User: Here are an acylphosphatase and a 90-residue minibinder designed against it.

Target: MKSCVHVIITGRVQGVWFRASTKQKAKQLKLDGWVRNNPDGNVEAVFEGDESLIKEMLKWCHSGPPLAKVTNVEVNYEEPSNGFDGFFIK

Starting design: SPQEKIVERIKNQLENVVQNNSSLDDKHAKLLDIAEKAQKAGDEKLKNRAFKEIRKVIHLVEDKKMREYLKGMFLREFGEEAYEDVLGGD

This is the structural model for those sequences.
Amino acid sequence: MKSCVHVIITGRVQGVWFRASTKQKAKQLKLDGWVRNNPDGNVEAVFEGDESLIKEMLKWCHSGPPLAKVTNVEVNYEEPSNGFDGFFIK
Amino acid sequence: SPQEKIVERIKNQLENVVQNNSSLDDKHAKLLDIAEKAQKAGDEKLKNRAFKEIRKVIHLVEDKKMREYLKGMFLREFGEEAYEDVLGGD
């Protein structure tokens, strides 16, 4: 079953290679979408793909790479767009 | 040609990243994207240049655990042979 989630990750999450780590993990889970650093210090992402693999991705987002300190992961489910071709850092 | 335009765009992106005073995290994220695009385009010289720049960024990371993490990420994404080529005679 295909799902799409919009995610806001809060904590010590910029400057710690969160975006690169997210891209690698998303590619391993065959998820499409993107990740970016927001001006407010948060990391924003969209994951689109198989719902069970999105759940694994979200579980990973609660930890992130070694230097990250994640304090919150806000998740909003959206309608699948089918408009993504791969996973990108914005 | 379309191929030549794609390669020229990637080359310009690489030059911009190399000359920019952005953070190591931001440089690394952009260089990964550039390396992937160069690999998809089949331009071996541009790809290897992007790999060398990624290696430079990884070596500048002060935290030892993060350096090892990023080296592991490179190996998983591009393979051990690619890392060997960018190390030179070290």

How does the binder sit?

Expert: The structures and the effects of all mutations here are computed, not measured. The binder rests mainly on its second and fourth helices. Its Leu24, His28, Val61, Met66 and Leu70 surround Trp17, in a target loop. Binder Asp25 hydrogen-bonds to that loop's backbone and, like Asp26, forms a salt bridge with target Arg19.

On the fourth helix, Tyr69 lies against target Ser21, Pro65 and Pro66, while Met73 covers target Ala20, Ser21 and Gln24. Binder Glu36 pairs with target Lys23 and Lys27, and Glu77 also reaches Lys27. This design is the reference until a variant improves on it.

User: What happens with leucine in place of Asp33 and valine in place of Glu77?

Expert: Predicted affinity decreases. Position 33 only grazes target Lys23 with either side chain, but Val77 gives up the salt bridge to target Lys27, and binder Glu36 loses its bridge to that lysine too. The lost charge pairing is a plausible cause, though the mutations are not separated.

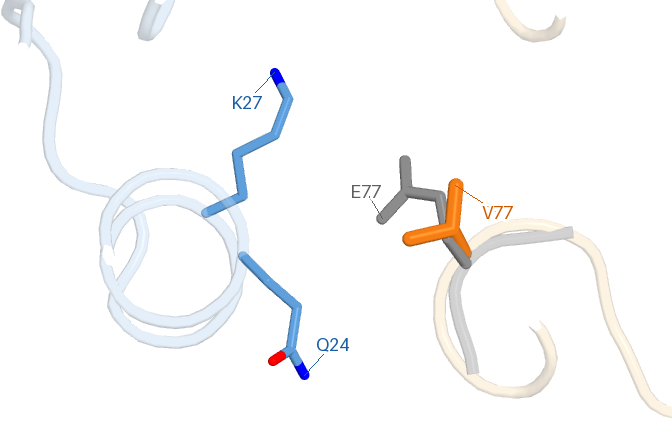
Valine in place of Glu77 near target Gln24 and Lys27, with the old side chain gray, the new one orange and target residues blue. Here and below, any dashes link polar atoms that lie close in one sampled model; the text follows the consensus of the predictions, so the two can differ.

User: And lysine in place of His28, with asparagine in place of Met73?

Expert: This gives a large predicted loss. Lys28 still touches target Trp17. Asn73 keeps the backbone hydrogen bond to target Gln24 but no longer covers Ala20 and Ser21, and binder Tyr69 and Arg76 lose their hydrogen bonds to the target. Both mutations bring polar groups to a largely nonpolar contact, so either could contribute.

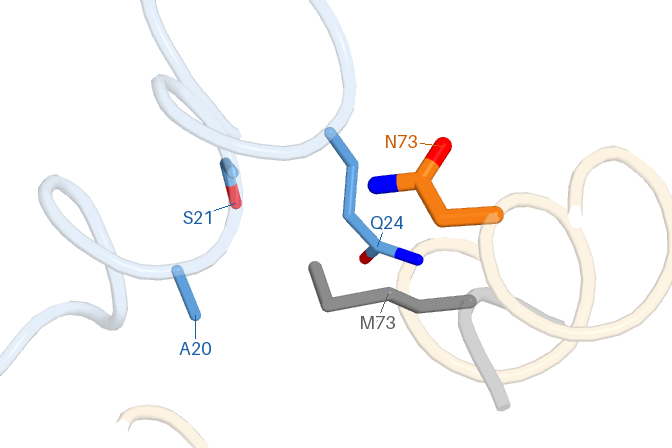
Asparagine in place of Met73, with target Ala20, Ser21 and Gln24.

User: What about asparagine in place of Asp25 and methionine in place of Glu77?

Expert: The pair is predicted to destabilize the complex severely, and no reliable binding pose emerges. Each mutation removes a negative charge that meets a positive one, at target Arg19 and Lys27 respectively. That may explain the loss, but there are no trustworthy new contacts to examine.

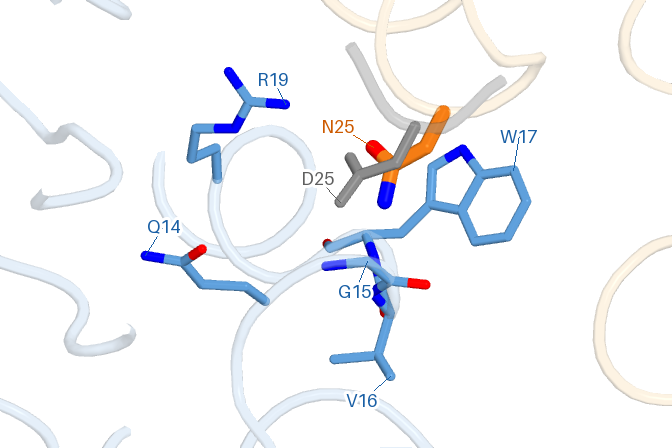
Asparagine in place of Asp25, with the target stretch from Gln14 to Trp17 and Arg19.

User: How does tyrosine in place of Asp25 fare, alongside arginine in place of Lys65?

Expert: It is computed to be strongly unfavorable. Tyr25 still lies against target Gly15 and Trp17, but the backbone hydrogen bonds and the Arg19 salt bridge are gone. Position 65 only skims the target either way, so the missing carboxylate is the likelier cause.

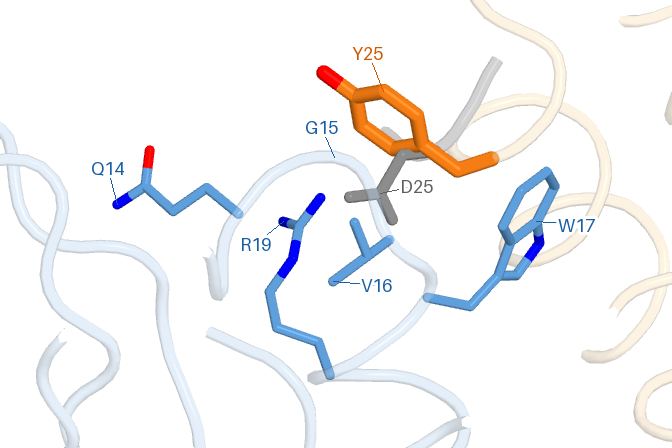
Tyrosine in place of Asp25, beside target Gly15, Val16, Trp17 and Arg19.

User: On the fourth helix, what about leucine in place of Met66 and tyrosine in place of Leu70?

Expert: Predicted affinity falls sharply, and the binder's placement becomes uncertain. In the reference, both residues touch target Trp17, and Met66 also reaches Pro66 and Leu67. A branched leucine or a bulky tyrosine might fit this space poorly.

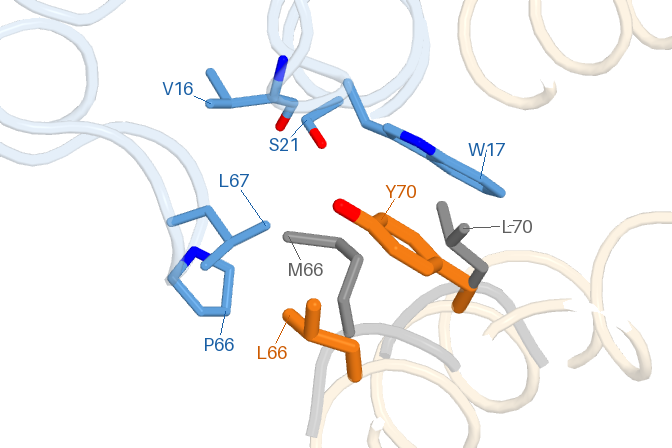
Leucine in place of Met66 and tyrosine in place of Leu70, with target Trp17, Pro66 and Leu67.

User: What does tryptophan in place of Tyr69 do?

Expert: Predicted affinity is essentially unchanged, so the tyrosine stays. Tryptophan makes the same hydrogen bond to target Ser21 and the same contacts with Ser21, Pro65 and Pro66. Both side chains offer a flat ring and a hydrogen-bond donor, which may make them interchangeable here.

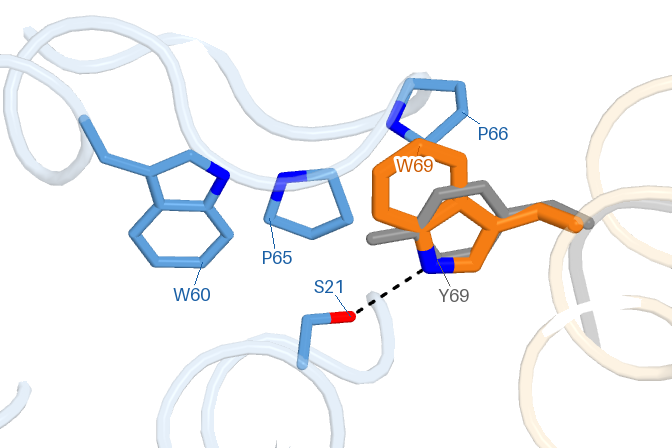
Tryptophan in place of Tyr69, with target Ser21, Trp60, Pro65 and Pro66.

User: And alanine in place of Asp63, with tyrosine in place of Leu70?

Expert: The result is a large predicted loss, without a dependable pose. In the reference, Asp63 sits in a binder loop against target Leu67. Tyr70 is common to this variant and the Leu66 one, which suggests crowding near target Trp17, although it is never tested alone.

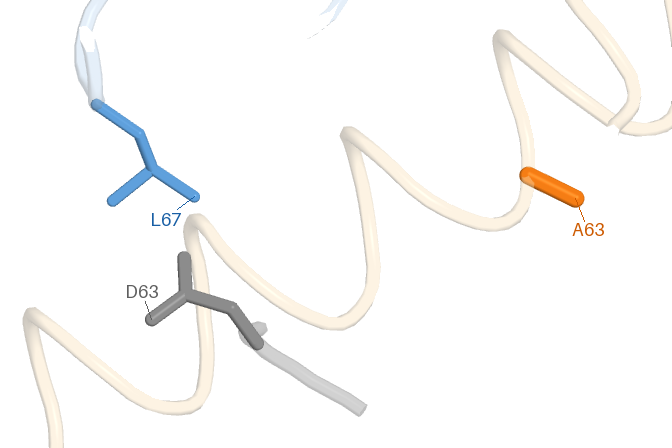
Alanine in place of Asp63 near target Leu67, with the variant laid onto the earlier design's pose.

User: What about phenylalanine in place of Leu24 and glutamine in place of Leu70?

Expert: The prediction is about level, and the reference stands. Both new residues keep contact with target Trp17. Gln70 hydrogen-bonds to target Ser21 while binder Tyr69 lets go of it. Binder Asp33 gains a salt bridge to target Lys23, and Met73 leaves target Ala20. These exchanges may roughly cancel.

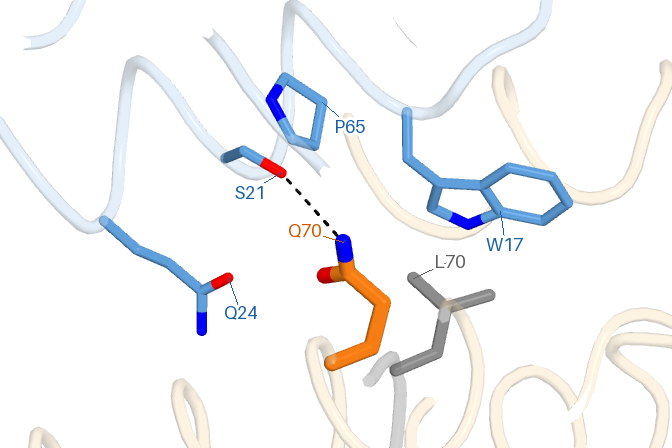
Glutamine in place of Leu70, with target Trp17, Ser21, Gln24 and Pro65.

User: How about phenylalanine in place of Glu36?

Expert: That is computed to be unfavorable. The glutamate, on the second helix, bridges to target Lys23 and Lys27, whereas the uncharged ring only brushes Lys27. This single mutation suggests that the lysines want an acidic partner.

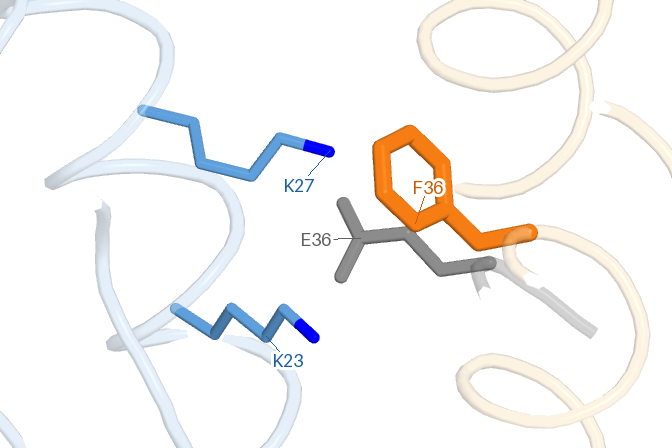
Phenylalanine in place of Glu36, facing target Lys23 and Lys27.

User: And histidine in place of Ala29?

Expert: Predicted affinity increases, and this variant becomes the reference. Both residues touch target Ile89 from the second helix. The larger ring may fill that space better, but with no new partner evident, the contacts do not settle the reason.

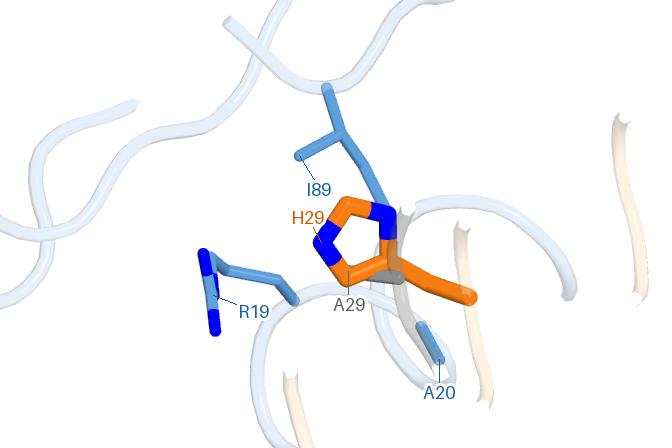
Histidine in place of Ala29, with target Arg19, Ala20 and Ile89.

User: What does lysine in place of Gln3 do?

Expert: It makes no appreciable predicted difference and is not kept. Position 3 is on the first helix, where neither side chain has lasting contact with the target.

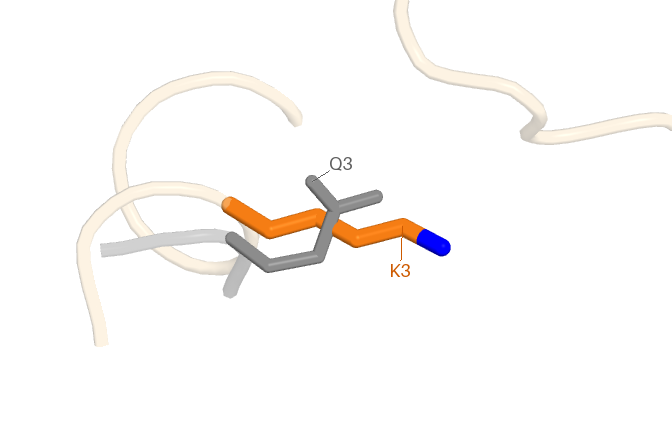
Lysine in place of Gln3, with no target residue close enough to draw.

User: And arginine in place of Lys5?

Expert: This is computed to be neutral, leaving the reference as it is. The swap preserves a positive charge on the first helix, away from the interface.

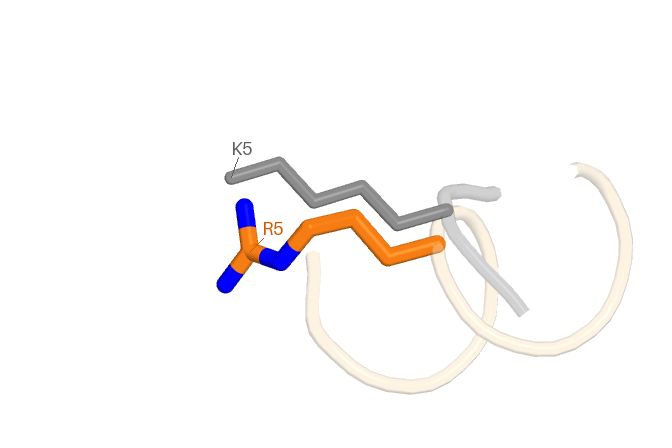
Arginine in place of Lys5, with no target residue near enough to show.

User: What if arginine in place of Lys5 comes with phenylalanine in place of His28?

Expert: Together they are predicted to stabilize the complex, and both enter the reference. Arg5 still makes no steady contact and is neutral alone, so Phe28 probably supplies the gain. It keeps histidine's contact with target Trp17 and adds Ala20, a nonpolar pairing that should suit a benzene ring.

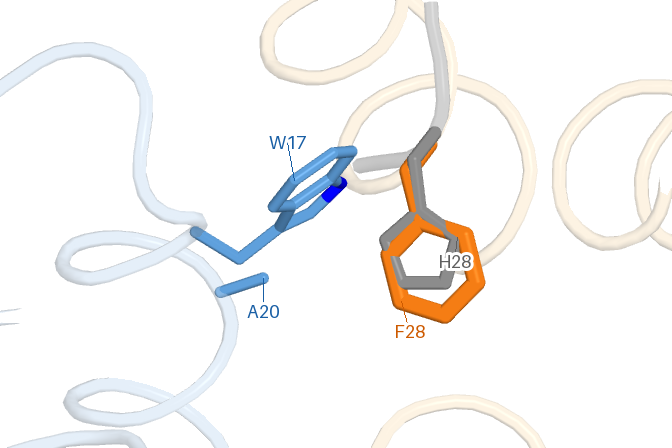
Phenylalanine in place of His28, with target Trp17 and Ala20.

User: What about glutamate in place of His29 and histidine in place of Tyr69?

Expert: Predicted affinity drops steeply. In the current reference, His29 hydrogen-bonds to target Arg19 and touches Ala20 and Ile89, but Glu29 retains only Ile89. His69 keeps the hydrogen bond to target Ser21 and the proline contacts, yet fits less closely against Ser21, and binder Lys65 slips off target Pro66. Both helices lose contact, so neither mutation can be singled out.

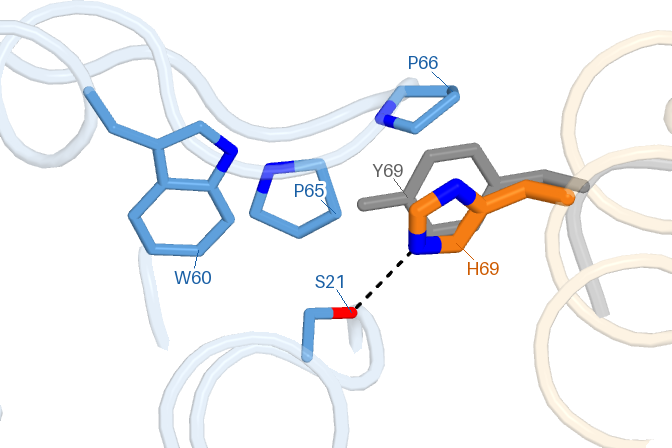
Histidine in place of Tyr69, with target Ser21, Trp60, Pro65 and Pro66.

User: And serine in place of Met73?

Expert: Serine brings a large predicted loss. It adds a hydrogen bond to target Gln24 but gives up methionine's packing across Ala20, Ser21 and Gln24. Binder Leu24 also leaves target Trp17, and Tyr69 loses its bond to Ser21. Together with the Asn73 variant, this suggests that hydrogen bonding cannot replace a long nonpolar side chain here.

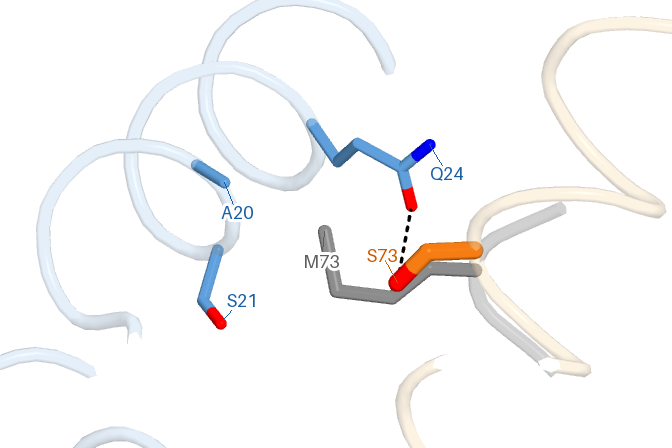
Serine in place of Met73, beside target Ala20, Ser21 and Gln24.

User: How does glutamate in place of Asp25 fare?

Expert: It is predicted to destabilize the complex. The salt bridge to target Arg19 survives, but the backbone hydrogen bonds move from Gly15, Val16 and Trp17 to Arg19 and Ala20. Binder His29 and Asp33 gain contacts with the target lysines, while Phe28 and Met73 lose target Ala20. One extra methylene seems to shift the interface, so length appears to matter as well as charge.

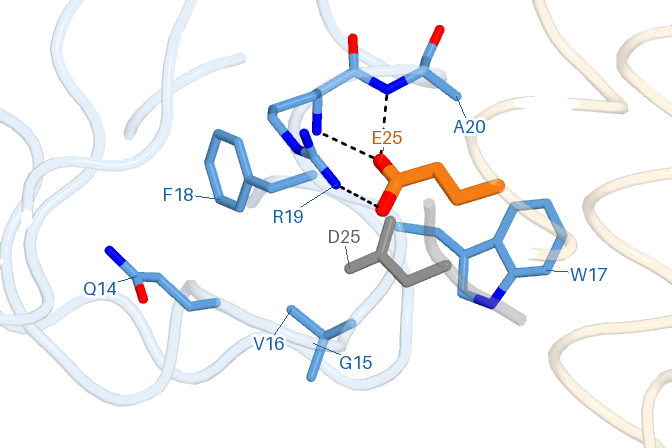
Glutamate in place of Asp25, with the target stretch from Gln14 to Ala20.

User: What about methionine in place of Phe28?

Expert: Predicted affinity decreases. Methionine keeps target Trp17 but, like the original histidine, misses Ala20. Being nonpolar is apparently not enough, and the broad, rigid ring may be what spans both.

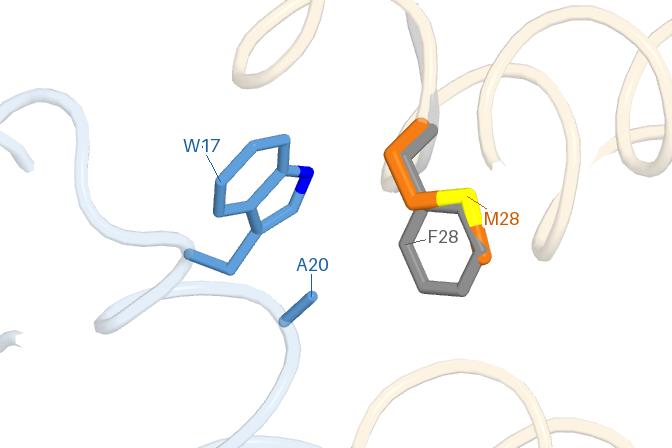
Methionine in place of Phe28, with target Trp17 and Ala20.

User: And aspartate in place of Ser23, with tryptophan in place of Tyr69?

Expert: This is a predicted gain, and both mutations join the reference. Binder position 23, in a loop, has no steady target contact before or after, but neighboring Leu24 gains a backbone hydrogen bond to target Trp17. Trp69 keeps the Ser21 hydrogen bond and the proline contacts, with less packing against Ser21. Since tryptophan alone is neutral in the starting design, Asp23 may help by shaping the loop, but this variant does not isolate it.

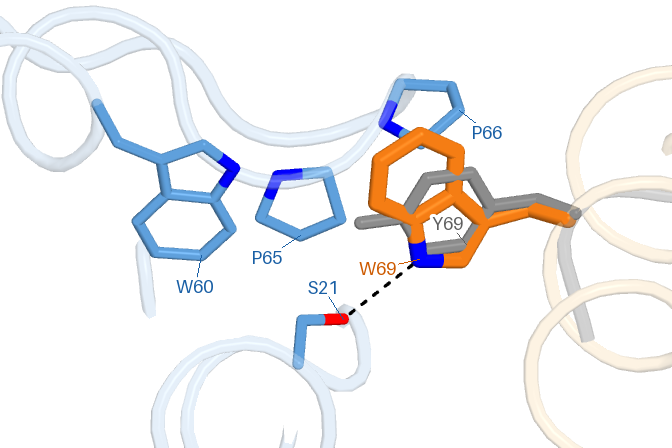
Tryptophan in place of Tyr69, shown with target Ser21, Trp60, Pro65 and Pro66.

User: What about methionine in place of Leu70 and glutamate in place of Arg76?

Expert: Predicted affinity holds about steady, and neither is kept. Met70 touches target Trp17 as leucine does, though binder Leu24 loses its packing there. Glu76 stays against target Gln24 but hydrogen-bonds to target Gln28 instead. Glutamine can both donate and accept hydrogen bonds, which may be why either charge is accommodated.

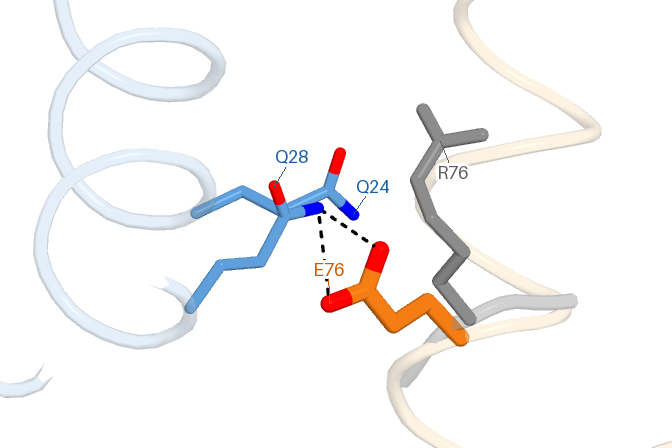
Glutamate in place of Arg76, with target Gln24 and Gln28.

User: Which design comes out best overall?

Expert: The one carrying Arg5, Asp23, Phe28, His29 and Trp69. Its predicted affinity is far above that of the starting design, and its interface is modelled with confidence.

Final design: SPQERIVERIKNQLENVVQNNSDLDDKFHKLLDIAEKAQKAGDEKLKNRAFKEIRKVIHLVEDKKMREWLKGMFLREFGEEAYEDVLGGD

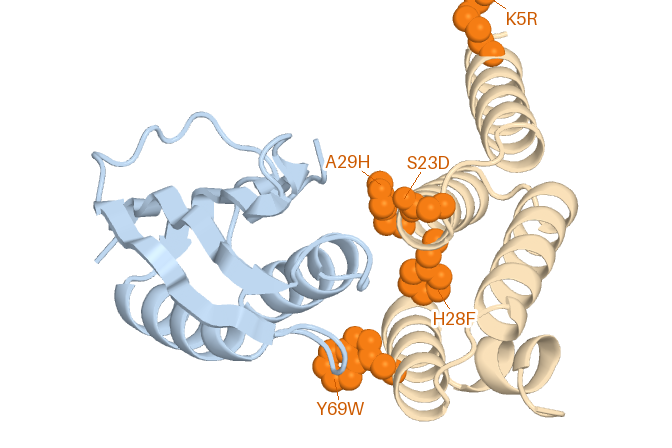
The whole final complex, with the target pale blue, the binder pale orange and side chains that differ from the start as orange spheres.

User: What does this target want from a binder?

Expert: The predictions favor a close, mostly nonpolar enclosure for target Trp17, built from binder Leu24, Phe28, Val61, Met66 and Leu70. Phenylalanine does best among the residues tried at 28, where it also reaches target Ala20. Beside it, histidine is preferred to alanine at 29, against target Ile89.

They favor aspartate at binder position 25, with the charge for target Arg19 and the length to bond to the loop backbone. Methionine suits 73, across target Ala20, Ser21 and Gln24, and tyrosine or tryptophan suits 69, against target Ser21 and the prolines. An acid at 36, and probably at 77, complements the target's lysines. Asp23 is favored in combination with Trp69.

The predictions argue against replacing Asp25, even with glutamate, against small polar residues at 73, and against trading the lysine-facing acids for hydrophobic groups. Tyrosine at 70 is also suspect, whereas glutamine and methionine are tolerated there in the pairs tried. The mutations on the first helix, away from the target, make little predicted difference on their own.